# Designing a minibinder against GldD

On the gliding motility lipoprotein GldD, the binder covers a stretch of β-strands, an adjacent helix and the surrounding loops. This surface mixes aromatic and aliphatic side chains with polar and charged ones. The binder has 64 residues in three helices, and each candidate mutates the running best, initially the starting design. All structures and changes in binding are computed, with no measurement to confirm them.

Target sequence: MKINSLIYLLLSSIFILASCEDDVLVKPSAMLRLEYPKPEYRTVETDCPYNFSMNDNATMVKKKRCGTNIYYPNMKATLYLTYQDIRNNNLDSLLQDAQKLAYDHTIKANSIPEQPFVNPDKNVYGMFYMINGNAATQAEFYVTDSINHFLNGALYFDAKPNFDSIYPAVVYLREDIRKLMETITWE

Starting binder: DKDQRYFRLWMLIIKIGILGLGDEAHEFIEAREELEDSDDDDDDEALEELYERAVEIIEDYLSQ

The predicted pose of the binder on its target:
């Protein structure tokens, strides 16, 4: 009786522990799409040497020196577009500055995956950097035609980042930035 | 070239943000925006000071 009861209690405890710990691997965070509308895009023509398509849910502020700030109020995030014309043999310097940002071995990001971007029909070539971690800058890209135009974009959130809490917005905005890059045209 | 100086300052601000210095990054963004949005075109000294401060923050971080 007592030995059988002890075995039964041990077996019951094993089942309880296994049952209590299952499901931790699956989170219902897949419901995040309910918080963000499906992106719809419109072409933006600027007075500057570049144009692009922008999410209808974003607002744009034109800046001096052909900069553009794109604000996403639902996510409290801003994409900063910063333009530089290629002149006085500065392309190598512009490339080094943009590429070096991502390759500093002392960066506190968990990882920085990169995705080359090539659109030969529009002469748009560059790189998209995705910063994974508690960085204030969650995405950075550059695009250029290698002869006249250099455009940088960087994504910042208004609040101090906790990567787990902002991740759904980061995923949405990374796809939005890819769409913007795909639609860039030079003037 | 003033356009290049603003662009290079921006590159440093991006780096500050990537390094995880979020409070500093936001302070530099606001300072750059205020400087660039001002009606005063004589911003050479303010721009140089902001650039040097950004370099100092990056160098101090990397020296740790």
């Amino acid at each position: 009786m007592k030995i059988n009861s002890l075995i039964y209690l041990l077996l019951s405890s094993i089942f309880i522990l296994a049952s209590c710990e299952d499901d931790v691997l699956v989170k219902p965070s897949a419901m995040l799409r309910l918080e963000y509308p499906k992106p719809e895009y419109r072409t933006v023509e600027t007075d500057c040497p570049y144009n692009f398509s922008m999410n209808d849910n974003a607002t744009m502020v034109k800046k001096k020196r052909c900069g553009t700030n794109i604000y996403y109020p639902n996510m409290k995030a801003t994409l900063y577009l910063t333009y530089q014309d290629i002149r006085n043999n500065n392309l190598d310097s512009l490339l080094q500055d943009a590429q070096k940002l991502a390759y500093d071995h002392t960066i506190k990001a968990n990882s920085i995956p990169e995705q080359p971007f090539v659109n030969p029909d529009k002469n748009v070539y560059g790189m998209f950097y995705m910063i994974n971690g508690n960085a204030a800058t969650q995405a950075e890209f550059y695009v250029t035609d290698s002869i006249n135009h250099f455009l940088n974009g960087a994504l910042y959130f208004d609040a101090k980042p906790n990567f787990d809490s902002i991740y759904p917005a980061v995923v949405y905005l990374r796809e939005d930035i890819r769409k913007l890059m795909e639609t860039i045209t030079w003037e | 070239d003033k356009d290049q100086r603003y662009f290079r300052l921006w590159m440093l601000i991006i780096k500050i943000g990537i390094l995880g210095l979020g409070d500093e990054a936001h302070e530099f963004i606001e300072a750059r925006e205020e400087l660039e949005d001002s009606d005063d075109d004589d911003d050479d000294e303010a721009l140089e000071e902001l650039y040097e401060r950004a370099v100092e923050i990056i160098e101090d971080y990397l020296s740790q």

## 1. Positions 11 and 26

Could mutating methionine 11 to arginine and histidine 26 to lysine boost the binder's affinity? No, predicted binding falls sharply, and the candidate has no reliable pose.

In the starting binder, Met11 in helix 1 rests against the target's Asp97 and Asn152, while His26 in helix 2 hydrogen-bonds to the target backbone at Phe157. Long, charged replacements may fit these sites poorly, though either could be responsible.

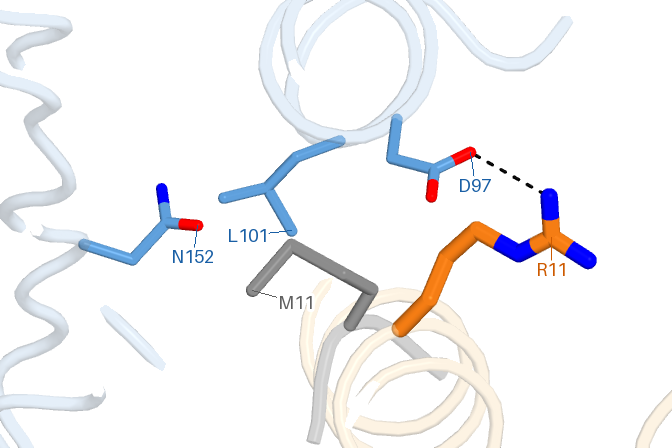
Methionine 11 to arginine beside target Asp97, Leu101 and Asn152, with the old side chain gray, the new one orange and target residues blue. Only one of the repeated predictions is pictured each time, with dashes for its possible hydrogen bonds; only those that persist from model to model count as bonds in the text.

## 2. Positions 7 and 18

Can a candidate with phenylalanine 7 to proline and isoleucine 18 to methionine out-bind the running best? No, it is predicted to fall far short, with no dependable placement.

The binder's Phe7 nestles among target Thr82, Tyr83, Gln84, Leu94, Phe150 and Asn152. Its Ile18 meets target Leu101, Ile107, Ile131 and Thr137. Proline removes the aromatic ring and tends to disrupt helices, making it the likelier, though unproven, cause.

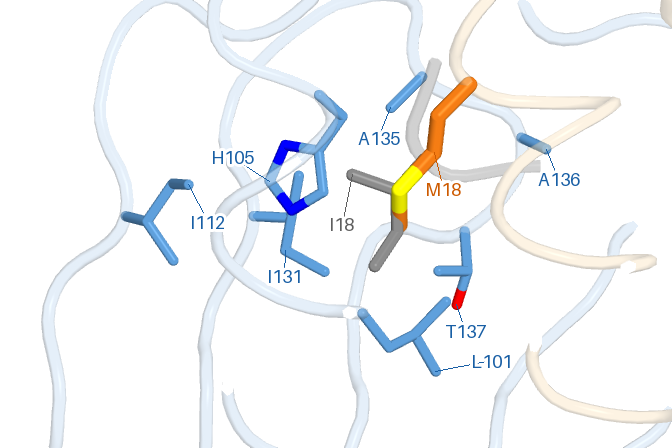
Isoleucine 18 to methionine near target Leu101, Ile131 and Thr137.

## 3. Position 15

Say we mutate lysine 15 to alanine. Gain, loss, or no real change in binding? A predicted loss.

Lys15 in the binder's first helix lies against target Leu101 and forms a salt bridge with target Asp104. Alanine keeps only the Leu101 contact. The binder's Leu19 gains contact with target His105, but this apparently cannot make up for losing a long side chain with a polar tip.

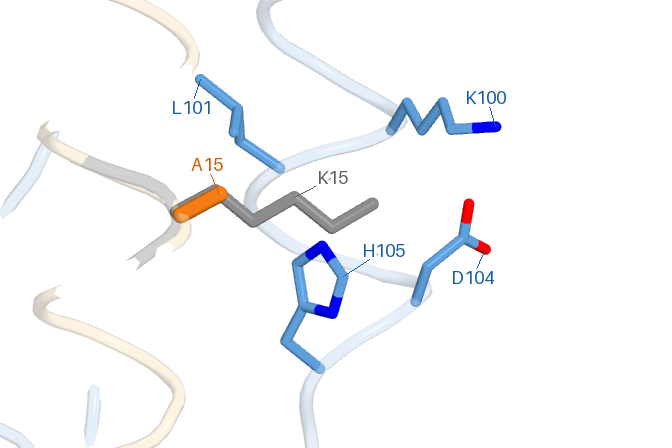
Lysine 15 to alanine beside target Leu101, Asp104 and His105.

## 4. Positions 3 and 14

How would aspartate 3 to serine, together with isoleucine 14 to methionine, change engagement with the target? They are predicted to weaken it greatly, leaving the pose uncertain.

The binder's Asp3 pairs with target Arg65, and its Ile14 fits against target Leu101, Glu140 and Ala154. Serine gives up the charge, while methionine replaces a compact, branched shape with a flexible one. Either could matter.

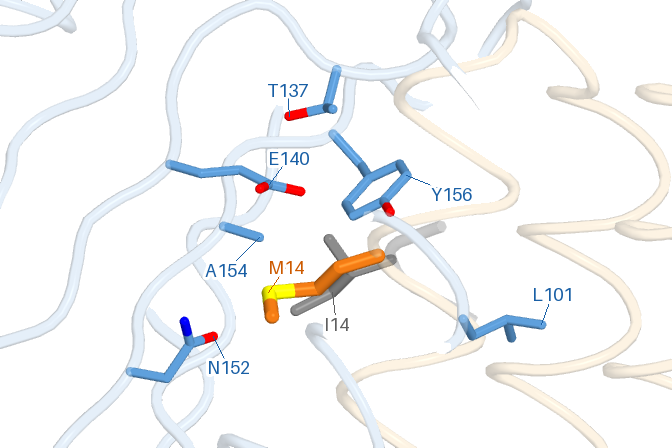
Isoleucine 14 to methionine among target Leu101, Glu140 and Ala154.

## 5. Position 36

How should a candidate with glutamate 36 to isoleucine rank against the running best? Above it in predicted binding, so it becomes the running best.

Glu36 in the binder's second helix contacts target Lys64 and forms a salt bridge with target Arg65. Isoleucine gives up that bridge and a backbone hydrogen bond, but lies against both Lys63 and Lys64 of the target. Lysine has a long hydrocarbon stem, which plausibly suits a nonpolar neighbor. The binder's Asp39 also gains a salt bridge to target Lys64.

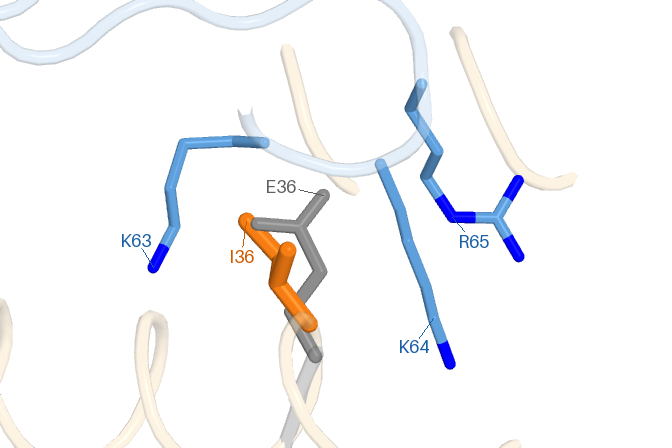
Glutamate 36 to isoleucine beside target Lys63, Lys64 and Arg65.

## 6. Positions 19 and 22

Would leucine 19 to lysine and glycine 22 to asparagine help or hurt the interaction? They hurt badly in the prediction, and no convincing pose emerges.

The binder's Leu19 only grazes target Lys108, and its Gly22 grazes target Ala136. Such faint contacts explain little. Like charges might repel at position 19, or the start of helix 2 might need glycine's small size and flexibility.

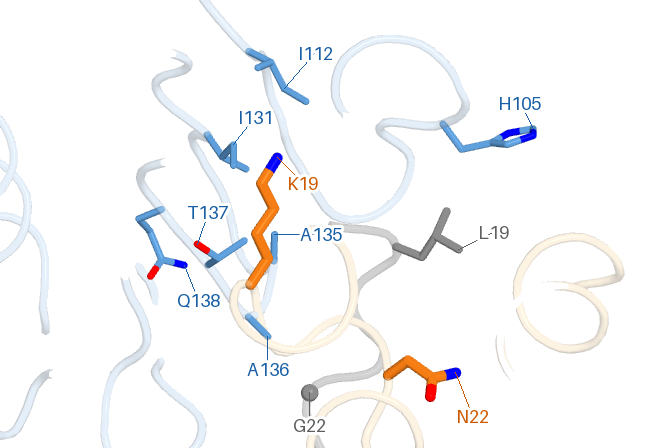
Leucine 19 to lysine and glycine 22 to asparagine, laid onto the earlier design's pose near target His105, Ile131 and Ala136.

## 7. Positions 8 and 13

Could arginine 8 to phenylalanine and isoleucine 13 to glutamine boost affinity? No, they likely reduce it severely, and the model cannot place the binder with confidence.

The binder's Arg8 hydrogen-bonds to target Ser93 and forms a salt bridge with target Asp97; phenylalanine can do neither. The binder's Ile13 bonds to target Tyr156 through the backbone, which glutamine could in principle preserve, although its polarity might disturb helix packing. Their separate effects are unknown.

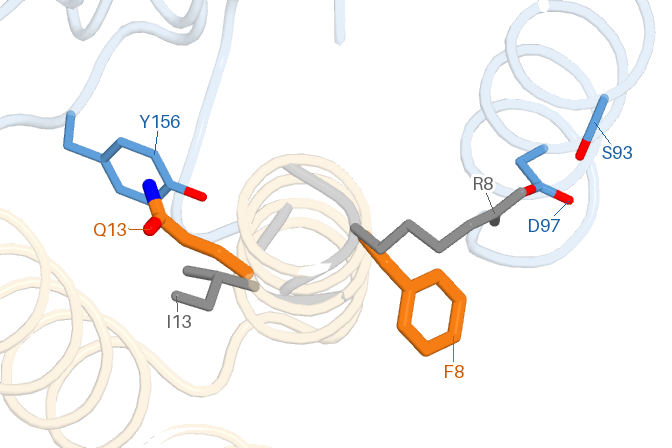
Arginine 8 to phenylalanine and isoleucine 13 to glutamine, with target Ser93, Asp97 and Tyr156.

## 8. Position 36

Can a candidate with isoleucine 36 to threonine out-bind the running best? No, its predicted binding falls short.

Threonine is branched like isoleucine, but smaller and more polar. It only brushes target Lys63 and Lys64, and the binder's Asp39 loses its salt bridge to the latter. Together with the glutamate comparison, this suggests that the site rewards nonpolar bulk.

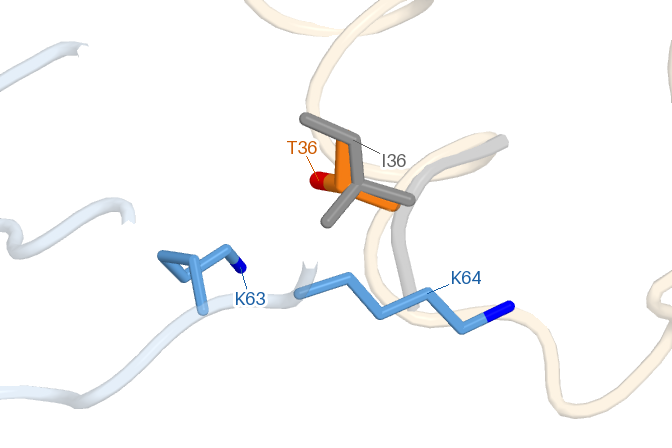
Isoleucine 36 to threonine beside target Lys63 and Lys64.

## 9. Position 15

Say we mutate lysine 15 to glutamine. Does binding gain, lose or hold steady? It is predicted to gain, and the mutation joins Ile36 in the running best.

Glutamine keeps the contact with target Leu101 and trades the salt bridge to target Asp104 for packing and a hydrogen bond with target His105. The binder's Ile18 also reaches that histidine. The salt bridge thus seems dispensable if the side chain can find another polar partner, which alanine cannot.

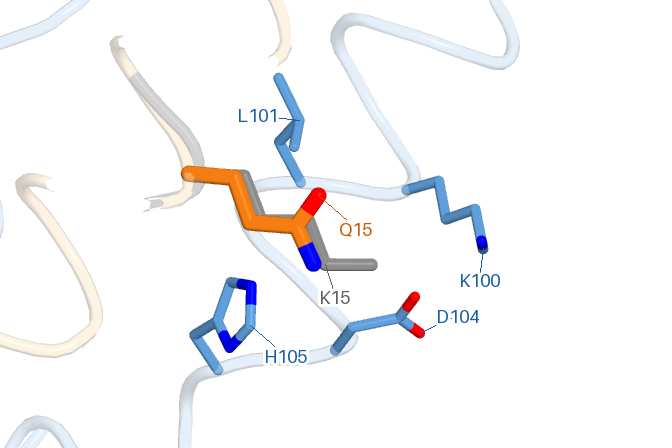
Lysine 15 to glutamine beside target Leu101, Asp104 and His105.

## 10. Positions 4 and 38

How would glutamine 4 to glutamate and serine 38 to threonine change engagement? They strengthen it in the prediction, and both are carried into the running best.

The direct contacts hardly explain this: binder position 4 keeps its backbone hydrogen bond with target Gln84, and position 38 still skims target Lys64. Elsewhere, the binder's Ile18 settles against target Leu101, and its Asp39 switches its salt bridge from target Lys64 to Arg65. Neither mutation can be credited alone.

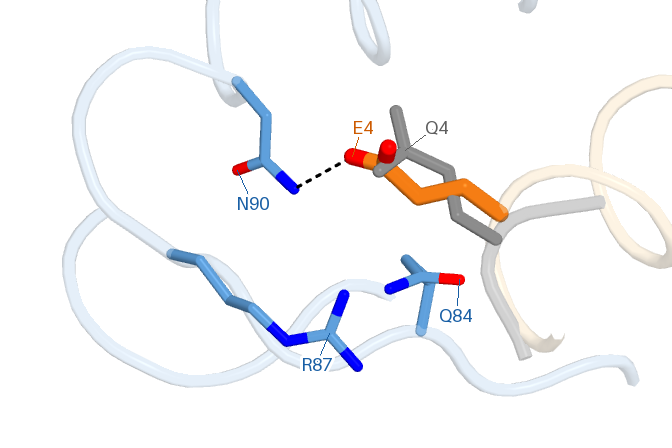
Glutamine 4 to glutamate near target Gln84, Arg87 and Asn90.

## 11. Position 63

Where should a candidate with serine 63 to alanine rank? About level with the running best in predicted binding, so the mutation is not kept.

This position lies at the end of the binder's third helix, and neither side chain has lasting contact with the target. A small change here presumably leaves the interface alone.

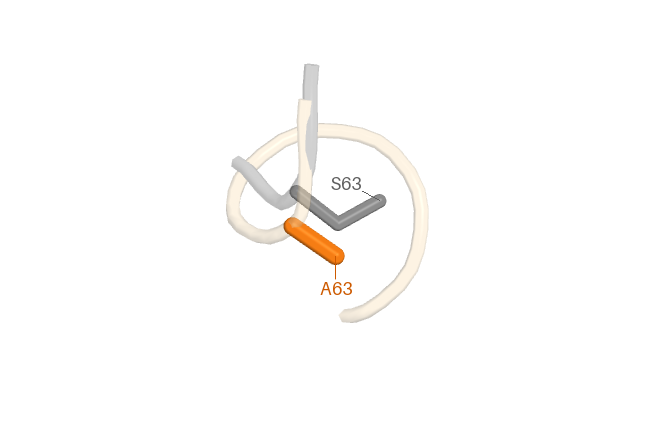
Serine 63 to alanine, with no target residue close enough to draw.

## 12. Positions 4 and 10

Would glutamate 4 to methionine and tryptophan 10 to lysine help or hurt? They are expected to hurt greatly, and the candidate lacks a trustworthy pose.

The binder's Trp10 spreads across target Tyr80, Thr82, Asn152, Ala154 and Tyr156, hydrogen-bonding to Thr82 and Asn152. Lysine cannot reproduce that broad, flat surface. It is a stronger suspect than the change to the binder's Glu4, whose bond with target Gln84 involves the backbone, but the pair leaves this unresolved.

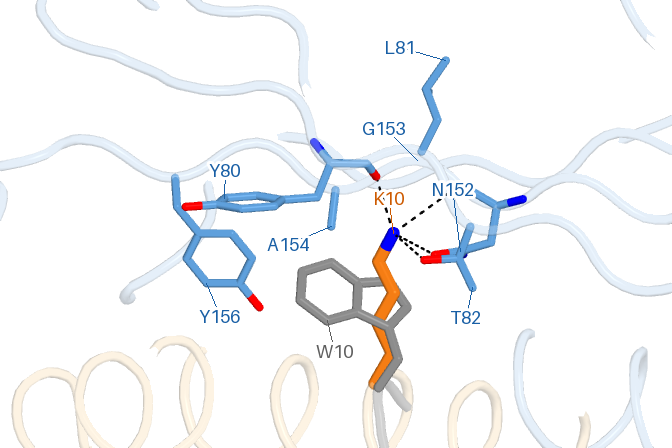
Tryptophan 10 to lysine among target Tyr80, Thr82, Asn152 and Tyr156.

## 13. Position 26

Could histidine 26 to asparagine improve affinity? No, it likely lowers it a great deal.

The binder's His26 hydrogen-bonds to the backbone of target Phe157. Asparagine loses this bond and makes only glancing contact with target Tyr156. Because a backbone partner has little freedom to move, histidine's reach and geometry probably matter more than polarity alone.

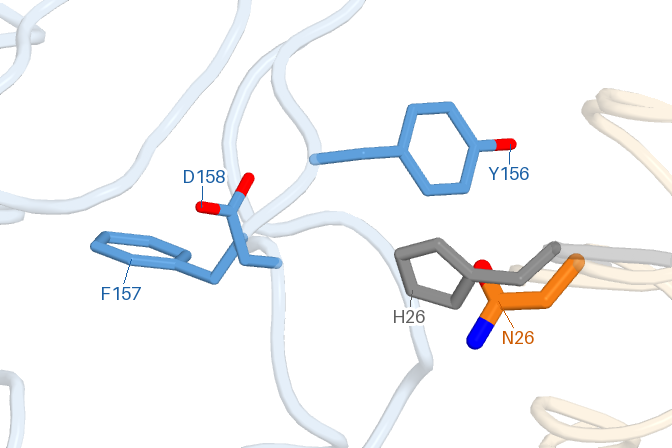
Histidine 26 to asparagine beside target Tyr156, Phe157 and Asp158.

## 14. Position 32

Can a candidate with arginine 32 to methionine beat the running best? No, it trails far behind in predicted binding.

Arg32 in the binder's second helix makes only faint contact with target Thr82, and methionine makes no steady contact. However, the binder's Trp10 loses its hydrogen bond to target Asn152 and its packing against target Ala154 and Tyr156. Arginine may therefore act indirectly, helping to hold the tryptophan in place.

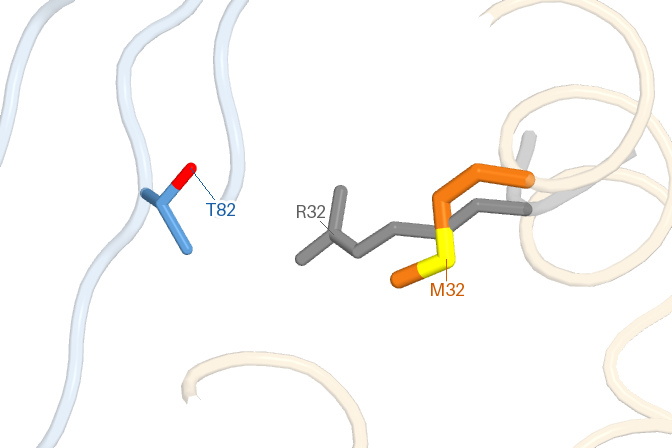
Arginine 32 to methionine near target Thr82.

## 15. Position 2

Say we mutate lysine 2 to glycine. Is there a gain, a loss, or little difference? No real change is predicted, and the running best stands.

The binder's Lys2 lies against target Arg65 despite their like charges. Glycine removes that repulsion and makes a backbone hydrogen bond with target Arg87. Meanwhile, the binder's Asp3 loses its salt bridge to target Arg65, and its Glu4 exchanges the bond with target Gln84 for contact with Asn90. These changes seem to cancel.

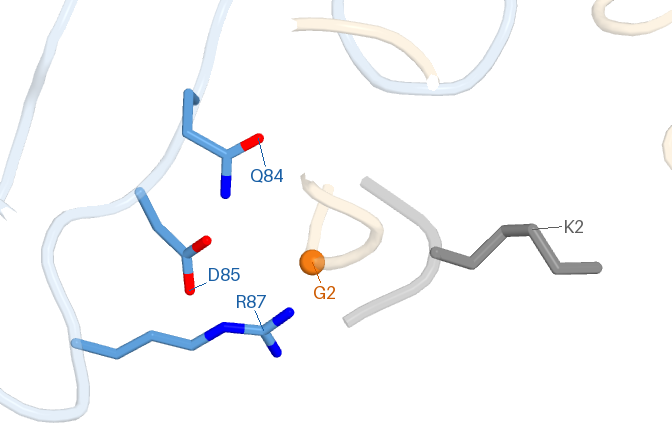
Lysine 2 to glycine near target Gln84, Asp85 and Arg87, with the old binder laid onto the new pose.

## 16. Position 10

How would tryptophan 10 to tyrosine change engagement? It is predicted to weaken it drastically, with no well-defined pose.

Tyrosine is aromatic and can hydrogen-bond, but its ring is smaller and its polar group sits elsewhere. This lone mutation suggests that the patch around target Tyr80, Thr82, Asn152 and Tyr156 needs tryptophan's particular shape.

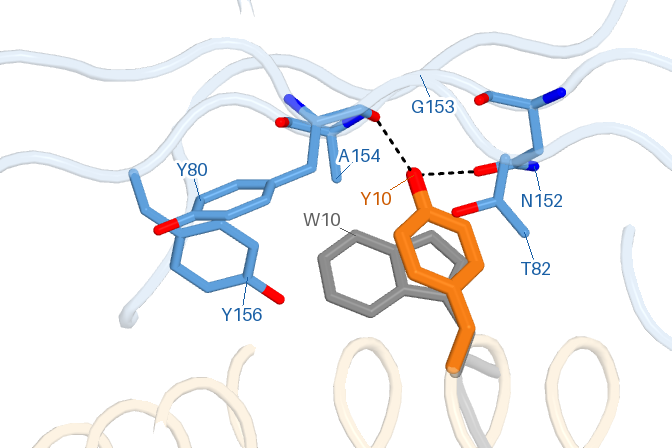
Tryptophan 10 to tyrosine among target Tyr80, Thr82, Asn152 and Tyr156.

## 17. Positions 1 and 7

How should a candidate with aspartate 1 to alanine and phenylalanine 7 to leucine rank? Below the running best in predicted binding, so neither is kept.

Binder position 1 loses a marginal contact with target Arg87. Leu7 still meets target Thr82, Gln84, Leu94 and Phe150, but misses Tyr83 and Asn152. The binder's Trp10 also loses its hydrogen bond to target Thr82. Leucine may underfill the site, although its effect is not isolated.

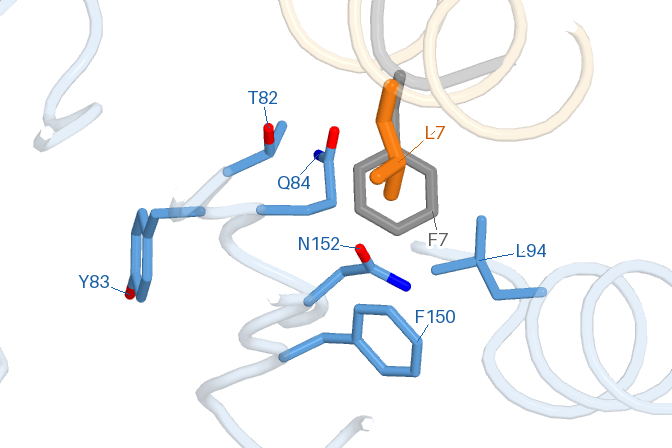
Phenylalanine 7 to leucine among target Thr82, Tyr83, Leu94 and Phe150.

## What GldD wants from a binder

The overall best is candidate 10, carrying Glu4, Gln15, Ile36 and Thr38. Its modelled interface is confident, and its predicted binding is far better than the starting design's.

Final binder: DKDERYFRLWMLIIQIGILGLGDEAHEFIEAREELIDTDDDDDDEALEELYERAVEIIEDYLSQ

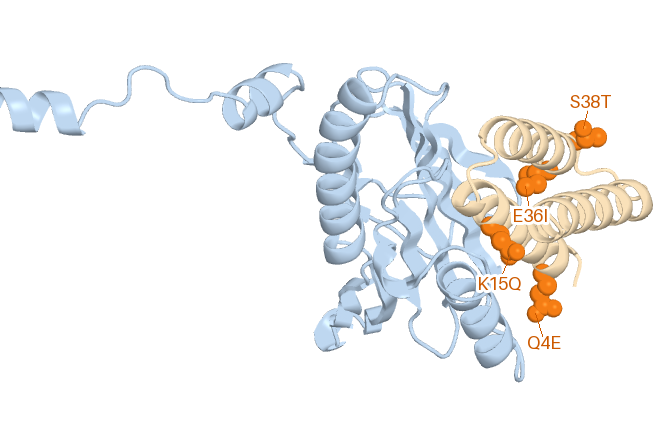
The final complex, with the target pale blue, the binder pale orange and side chains that differ from the start as orange spheres.

The predictions favor a first helix that lays large nonpolar side chains across the target: tryptophan at 10 against the strands, phenylalanine at 7 near target Leu94 and Phe150, and isoleucines at 14 and 18 around target Leu101. Of these, only tryptophan is tested alone. Along the same helix, they favor glutamine at 15 to reach target His105, while Asp3 and Arg8 pair with target Arg65 and Asp97.

In the second helix, they favor histidine at 26 for the backbone of target Phe157, arginine at 32 as a possible support for the binder's Trp10, and isoleucine at 36 against target Lys64. Nearby, the binder's Glu33, Asp37 and Asp39 complement target Lys63 and Arg65.

Binder positions 2 and 63 tolerate the mutations tried. The predictions argue against shrinking positions 10, 15, 26 or 36 to the side chains tested here, and against assuming that a residue with little direct contact is free to change.